Redesigning a small helical binder against a Clostridium membrane associated protein

The surface covered here is a patch of strands edged by loops. Its middle is fairly nonpolar, with Ile60 and Ala67 on strands and Tyr85, Pro86 and Ile87 on a neighboring loop. Charge surrounds it: Asp57 and Asp65 on one side, and a loop carrying Lys38, Lys39, Pro40 and Lys42 on another. The target is a membrane associated protein from Clostridium, and the sequence shown may be only one domain of it.

Target sequence: MNEKIDIEKAKKVLESIKDEDLEIKYIGIEKVIYDETKKPYKTFPVELKNKKVYMFDAFIGKDEDRATRYQYYVDFDGNVYRDDYPINATCIKIK

The binder is a 64-residue helical miniprotein. Its helix 1 lies near Pro40, Pro86 and Ile87, while helix 2 supplies most of the remaining contacts.

Starting binder sequence: SDLIILMKSRAVYKLYKAAHKAGELSDSQFRDYKRHRKFFNYVRKRYLRKYFGLDVPDVDDDDN

Modelled complex:
């Protein structure tokens, strides 16, 4: 039986596997919700539908000009997903 | 390539913009739309600076 991870473990897991040196901002615990009936929508792994995750923005750029390049989701089991946010509109499991 | 990234980011932004104009975005999708708009402006300004030597302002949503 797996232990649920807390936010500090989630941050460590994320840092251990991200392969770009982007500024990370913790957003909070968010429920992954999407409306499949209308575009635009992102493709999500089905196990994420209505699931609570630790959500992070990963920024490119600095200060007021910075923009979200990726979002990362870490679920309570330690799975990590990367949303290739504004380029491919897809979210994939990376760990 | 830089051009492919710019073209793809424009496509994603315009899909969200069209949905926004149609009143079809949820609250979370509207937050995504704002993030997409910001990213598109970031890559567009970098691209124009890098390849054309131009400094341009953010595009408005052409709210018209």
């Amino acid at each position: 039986m797996n232990e649920k991870i807390d936010i500090e473990k989630a941050k460590k897991v994320l840092e251990s596997i991200k392969d770009e040196d982007l500024e990370i901002k913790y957003i909070g615990i968010e429920k992954v919700i999407y409306d499949e009936t209308k575009k635009p929508y992102k493709t999500f792994p089905v196990e994420l539908k209505n699931k609570k995750v630790y959500m992070f923005d990963a920024f490119i750029g600095k200060d007021e000009d910075r923009a979200t390049r990726y979002q990362y989701y870490v679920d309570f089991d330690g799975n990590v997903y990367r949303d290739d946010y504004p380029i491919n509109a897809t979210c994939i499991k990376i760990k | 390539s830089d051009l492919i990234i710019l073209m793809k980011s424009r496509a994603v932004y315009k899909l969200y913009k069209a949905a926004h104009k149609a009143g079809e975005l949820s609250d979370s999708q509207f937050r995504d739309y704002k993030r997409h708009r910001k990213f598109f402006n970031y890559v567009r300004k970098r691209y124009l600076r890098k390849y054309f030597g131009l400094d341009v302002p953010d595009v408005d949503d052409d709210d018209n």

The structures are computed models, and every change in binding is judged by a structure prediction model's confidence in the interface, not by a laboratory measurement.

The first step is D32M, on helix 2. It is expected to help, and Met32 enters the best design so far. Asp32 makes a salt bridge with target Lys42 and both hydrogen bonds and packs against target Tyr85; Met32 keeps only the packing. A flexible, nonpolar side chain may suit the tyrosine ring better than a charged one, despite the lost salt bridge.

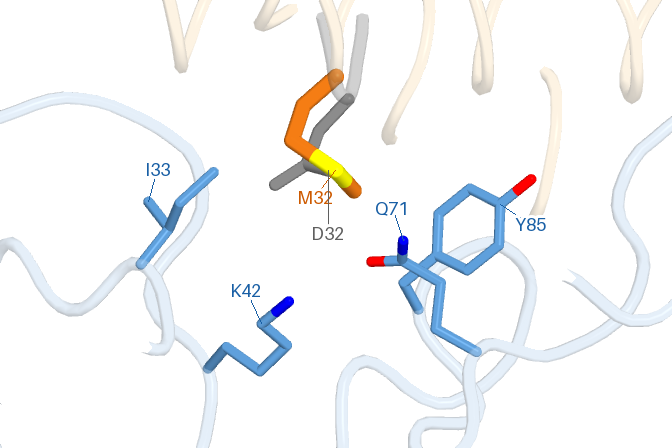
Close-up of D32M, with the old side chain in gray, the new one in orange and target residues Ile33, Lys42, Gln71 and Tyr85 in blue. Each close-up shows one of several predicted models, with close polar atoms joined by dashes; the text follows the consensus of the predictions, so the two can differ.

The next step is Y42D, further along helix 2. Predicted affinity falls sharply, so Tyr42 stays. The tyrosine packs on target Ile60, Gly61 and Ala67, whereas the aspartate variant has no reliably modelled placement on the target. The likely problem is the loss of a large aromatic ring from a mostly nonpolar patch.

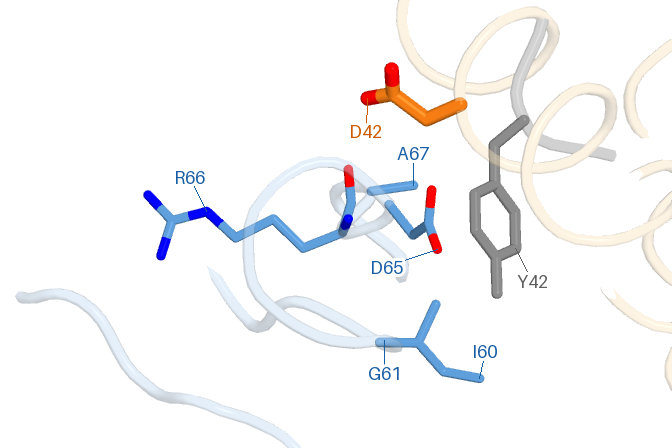
Close-up of Y42D near target residues Ile60, Gly61, Asp65, Arg66 and Ala67.

Two replacements are then made together, K8S on helix 1 and M32S on helix 2. The pair scores far below the best design so far, which is kept. Ser8 still touches target Ile87, as Lys8 does, and Ser32 trades packing on Tyr85 for hydrogen bonds to it. Elsewhere, binder Lys45 loses its salt bridge with target Asp65. Both new side chains are small, which may leave less contact, but the pair cannot show which replacement does the harm.

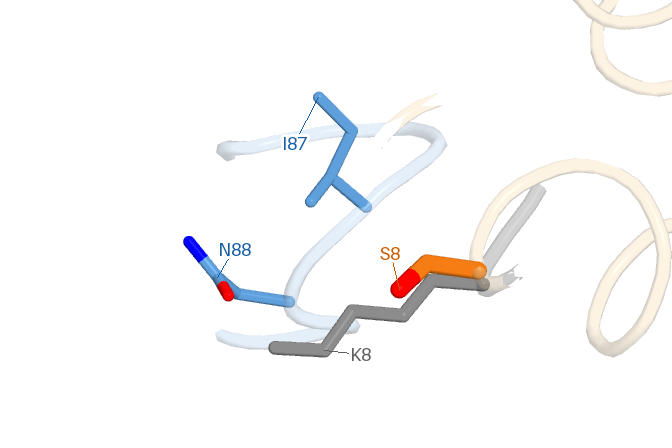
Close-up of K8S near target residues Ile87 and Asn88.

Y42I returns to the position that packs on Ile60, Gly61 and Ala67. It is predicted to destabilize the complex badly, and Tyr42 is retained. Isoleucine is nonpolar, yet the model again finds no dependable placement. Since aspartate also fails here, the aromatic ring seems to matter more than nonpolar character alone.

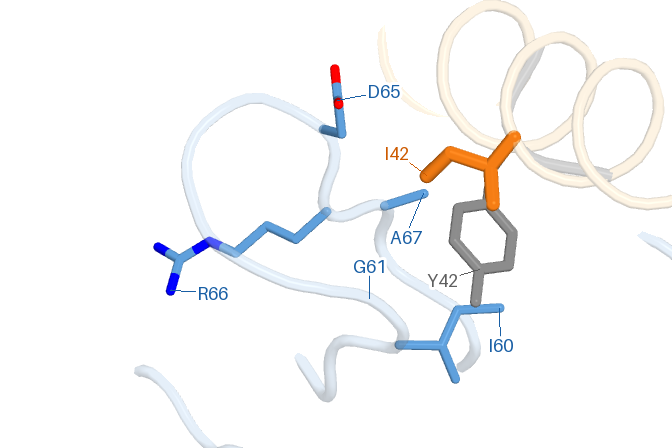
Close-up of Y42I laid onto the earlier design's pose, with target residues Ile60, Gly61, Asp65, Arg66 and Ala67.

M32Y puts an aromatic residue where Met32 packs on target Tyr85. This is expected to hurt, and by a large margin, so the methionine remains. The variant's position on the target is too uncertain to read contacts from. The bulkier, more rigid ring may simply not fit where methionine does, though the model cannot confirm it.

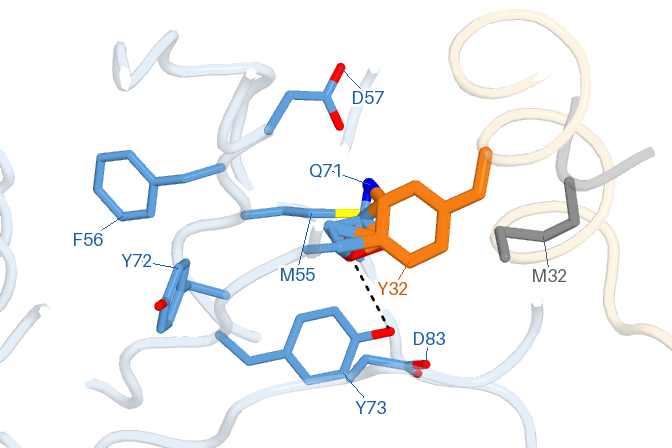
Close-up of M32Y near target residues Met55, Phe56, Asp57, Gln71, Tyr72, Tyr73 and Asp83.

F39I changes a helix 2 residue at the center of the interface. Predicted affinity decreases greatly, and the best design so far keeps Phe39. That phenylalanine packs on target Ile60, Ala67, Arg69, Pro86 and Ile87, bridging the strands and the loop. With isoleucine the modelled binding mode is no longer trustworthy, perhaps because the smaller side chain cannot replace the ring across so many neighbors.

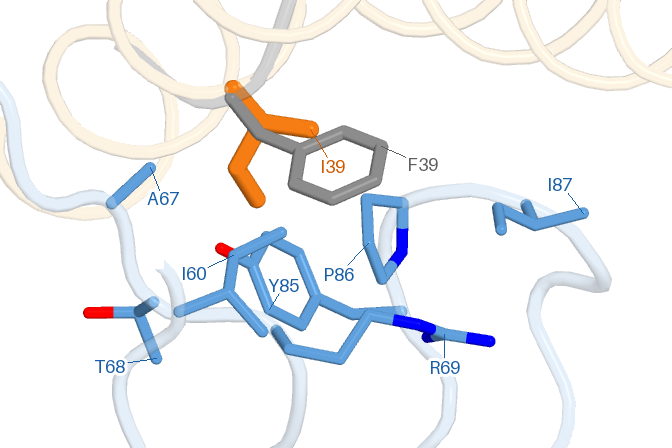
Close-up of F39I laid onto the earlier design's pose, with target residues Ile60, Ala67, Thr68, Arg69, Tyr85, Pro86 and Ile87.

K8Y acts on helix 1, beside the target's Ile87 loop. It scores far below the best design so far, and Lys8 stays. Tyr8 packs on both Pro86 and Ile87, where Lys8 packs on Ile87 alone, so the local contacts look richer rather than poorer. They do not explain the drop.

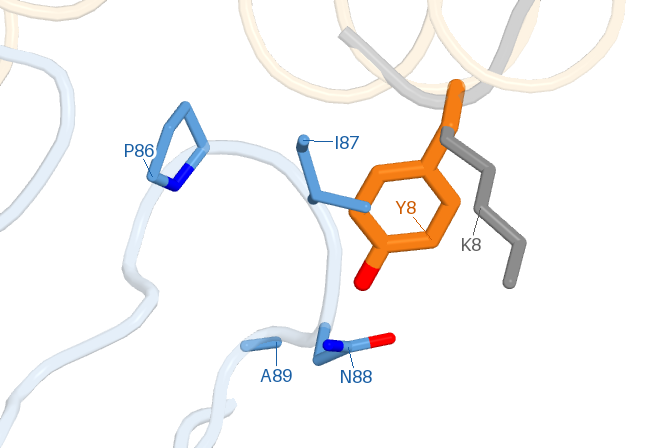
Close-up of K8Y near target residues Pro86, Ile87, Asn88 and Ala89.

M32I swaps one nonpolar side chain for another. The complex is predicted to be much less stable, and Met32 is kept. Ile32 loses the packing on target Tyr85 and comes only marginally near Ile33 and Lys39. Binder Arg35 also loses contact with target Gln71, and binder Lys45 its salt bridge with Asp65. The shorter, branched side chain may be a poor substitute for flexible methionine.

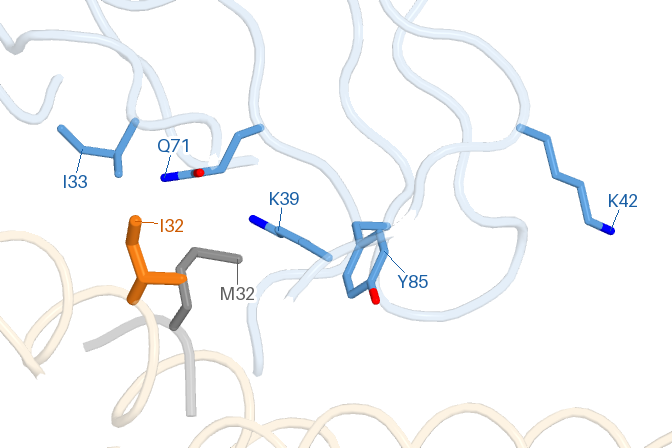
Close-up of M32I near target residues Ile33, Lys39, Lys42, Gln71 and Tyr85.

R35T, one helical turn from position 39, comes next. It is expected to hurt severely, so Arg35 is retained. The arginine forms a salt bridge with target Asp57 and packs on Thr68, Gln71 and Tyr85. Threonine has neither the charge nor the length to do the same, a plausible reason why the model settles on no convincing arrangement.

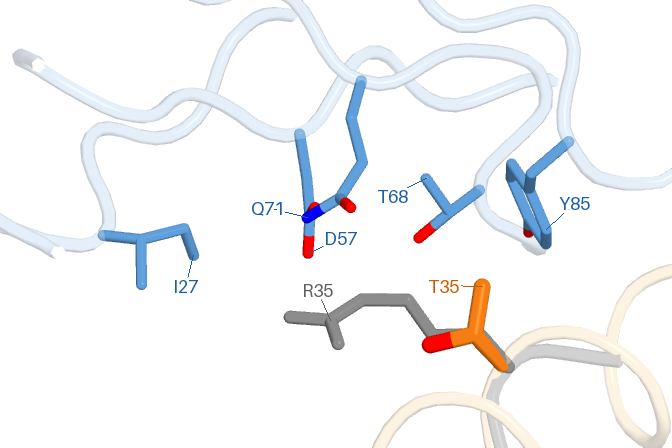
Close-up of R35T laid onto the earlier design's pose, with target residues Ile27, Asp57, Thr68, Gln71 and Tyr85.

Y16R moves to helix 1, where Tyr16 packs on target Pro40. Predicted affinity drops steeply, and the tyrosine stays. The variant cannot be placed with any certainty. Arginine brings positive charge towards a loop already rich in lysine, so repulsion is a reasonable suspicion.

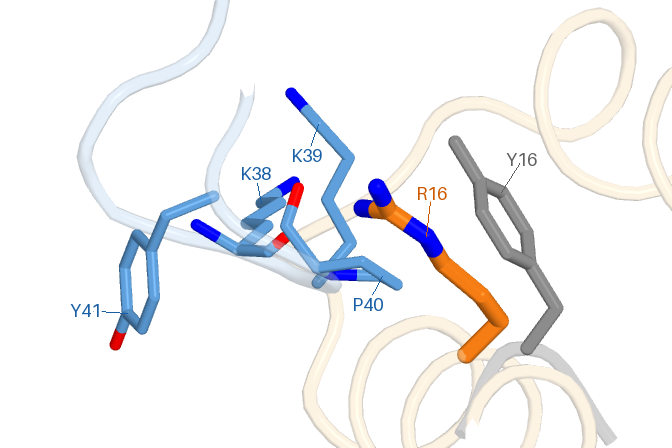
Close-up of Y16R laid onto the earlier design's pose, with target residues Lys38, Lys39, Pro40 and Tyr41.

Another pair follows, Q29E and H36A, both on helix 2. Together they score above the best design so far, and both are carried forward. Gln29 hardly meets target Lys38, whereas Glu29 forms a salt bridge with it, albeit close to the like-charged Asp35. Ala36 gives up most of the histidine's packing on target Tyr85. Opposite charge at position 29 may help, but the pair does not separate the two contributions.

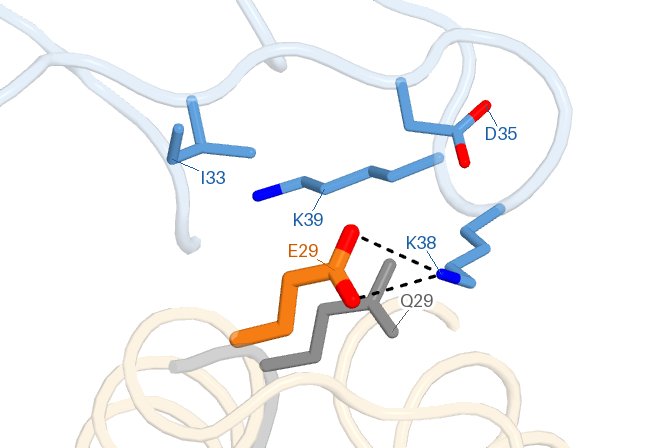
Close-up of Q29E near target residues Ile33, Asp35, Lys38 and Lys39.

M32T is now tried in this updated design. Predicted affinity is essentially unchanged, and Met32 remains in the best design so far. Thr32 has only a marginal contact with target Tyr85, while binder Lys8 gains a hydrogen bond to target Asn88. That gain may offset the lost packing, though the contacts alone cannot settle it.

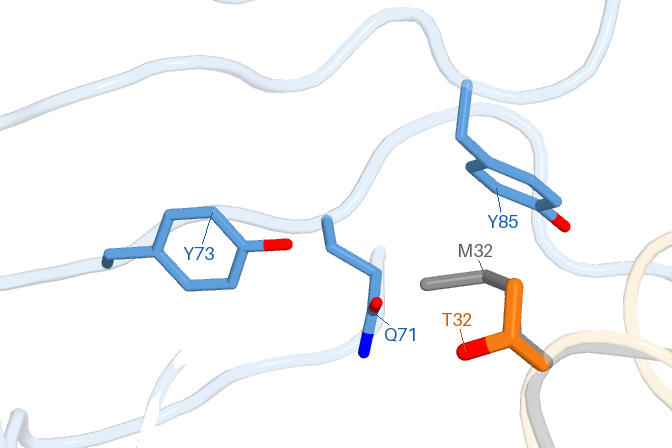
Close-up of M32T near target residues Gln71, Tyr73 and Tyr85.

V12T changes a helix 1 residue that packs on target Lys39 and Pro86. It is predicted to stabilize the complex, and Thr12 joins the best design so far. The threonine keeps both packing contacts and adds hydrogen bonds to Lys39 and to the backbone of Pro86. A side chain of similar size that can also hydrogen bond seems well matched to this mixed surface.

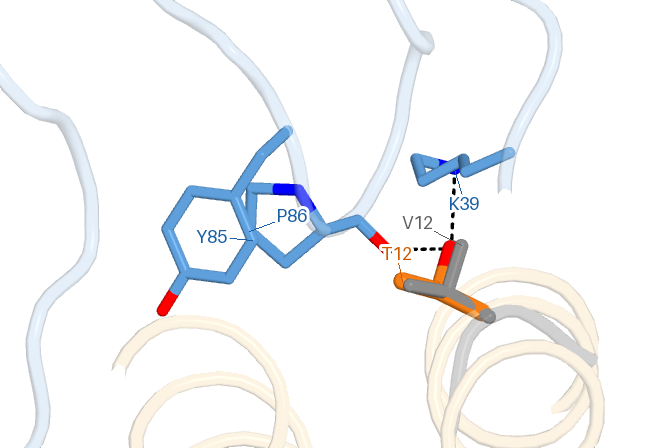
Close-up of V12T near target residues Lys39, Tyr85 and Pro86.

K38R keeps the positive charge at binder position 38, on helix 2. It scores about level with the best design so far, which stays as it is. Lys38 hydrogen bonds to the backbone of target Glu64 and packs on Asp65, Arg66 and Ala67. Arg38 bonds to the backbones of Glu64 and Arg66 but packs only on Ala67, and binder Lys45 loses its salt bridge with Asp65. These gains and losses may roughly cancel.

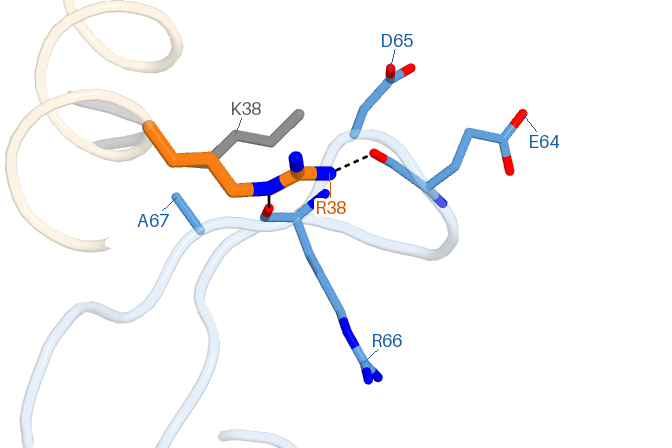
Close-up of K38R near target residues Glu64, Asp65, Arg66 and Ala67.

R35V tests a nonpolar residue in place of Arg35. Predicted affinity again falls by a large amount, and the arginine stays. Val35 still packs on target Thr68 and Tyr85, but the salt bridge with Asp57, the contact with Gln71 and a hydrogen bond from the binder's backbone to Tyr85 are gone. As with threonine, losing the positive charge opposite Asp57 is the likeliest cause.

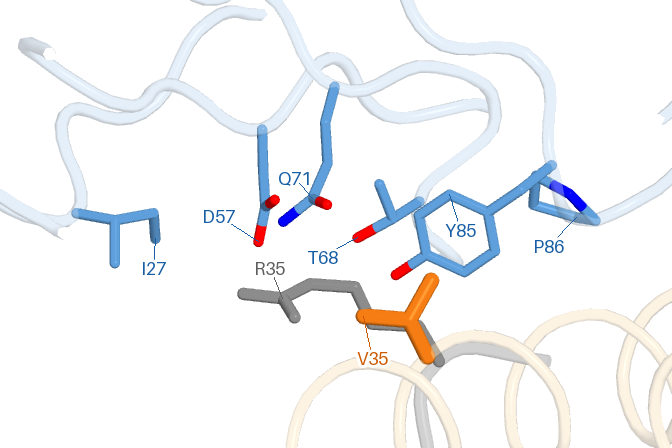
Close-up of R35V near target residues Ile27, Asp57, Thr68, Gln71, Tyr85 and Pro86.

M32D and F40Y are made together on helix 2. The combination is expected to hurt substantially, and neither is kept. Asp32 recovers a salt bridge with target Lys42 and still packs on Tyr85, while residue 40 has no steady target contact before or after. Binder Thr12 loses its contacts with Lys39, which may contribute, but the fall cannot be assigned to either replacement.

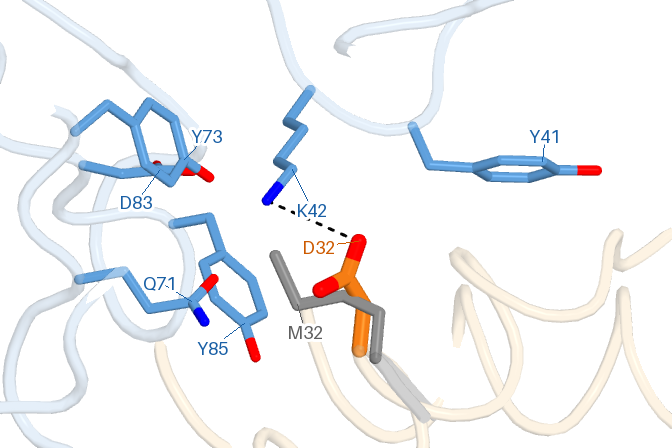
Close-up of M32D near target residues Tyr41, Lys42, Gln71, Tyr73, Asp83 and Tyr85.

E29H revisits the residue facing target Lys38. It scores below the best design so far, by a clear but not extreme margin, so Glu29 stays. His29 loses the salt bridge and only grazes target Ile33. Binder Leu15 and Tyr16 gain packing on Pro40, yet Thr12 loses its contacts with Lys39. Removing negative charge beside a lysine is a likely part of the cost.

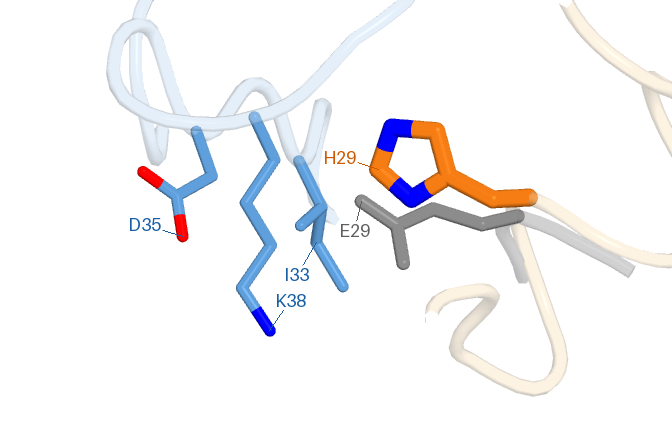
Close-up of E29H near target residues Ile33, Asp35 and Lys38.

F39Q puts a polar side chain at the center of the interface. The complex is predicted to be strongly destabilized, and Phe39 remains. The phenylalanine's contacts with Ile60, Ala67, Arg69, Pro86 and Ile87 have no dependable counterpart in the variant's model. Glutamine, like isoleucine, lacks the aromatic ring that seems to be needed here.

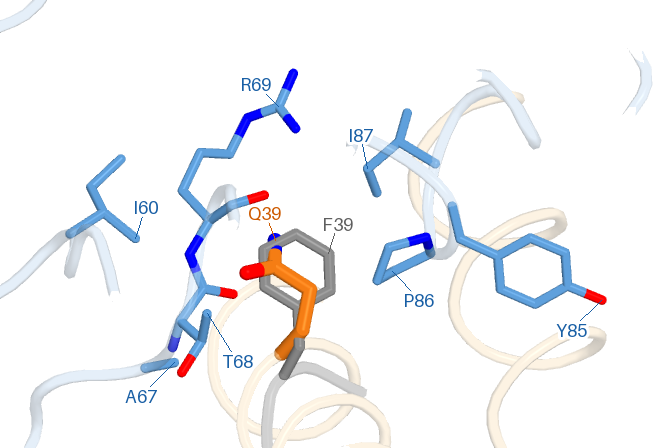
Close-up of F39Q near target residues Ile60, Ala67, Thr68, Arg69, Tyr85, Pro86 and Ile87.

The overall best is therefore the design carrying V12T, Q29E, D32M and H36A, and its predicted affinity is far above that of the starting binder.

Best binder sequence: SDLIILMKSRATYKLYKAAHKAGELSDSEFRMYKRARKFFNYVRKRYLRKYFGLDVPDVDDDDN

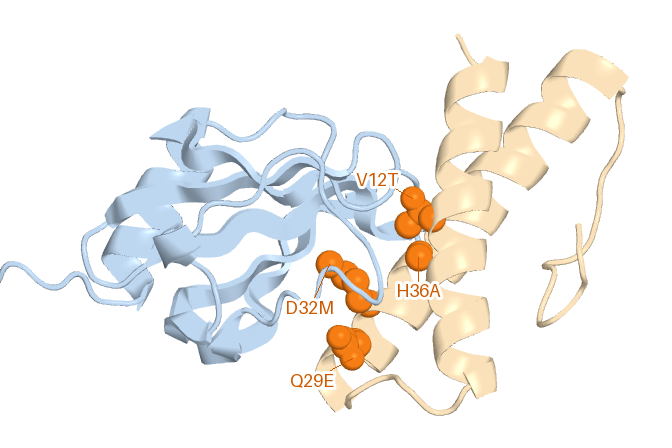
The whole final complex, with the target in pale blue, the binder in pale orange and the side chains that differ from the start as orange spheres.

The predictions favor a binder that keeps aromatic rings at its center. Phe39 covers Ile60, Ala67, Arg69, Pro86 and Ile87, and Tyr42 covers Ile60, Gly61 and Ala67; neither tolerates the smaller nonpolar or polar replacements tried. Tyr16 also appears important beside Lys39 and Pro40, where arginine is a poor choice.

Around that core, charge should be matched. Position 35 wants arginine, opposite Asp57, since threonine and valine both fare badly. Position 38 accepts lysine or arginine. Position 29 prefers glutamate to histidine near Lys38, but its advantage over glutamine is unproven because Q29E came with H36A. The effect of alanine at 36 is equally unresolved.

Position 12 suits a small side chain that packs and hydrogen bonds, with threonine favored over valine. At position 32, methionine is the safest choice and threonine is comparable, while tyrosine and isoleucine are best avoided. Aspartate there is less favorable than methionine in the starting design, even with its salt bridge to Lys42. Lysine is preferred to tyrosine at position 8, for reasons the contacts do not reveal. The broader lesson is that added contacts do not guarantee a better prediction: what the model favors here is an intact aromatic center with complementary charges around it.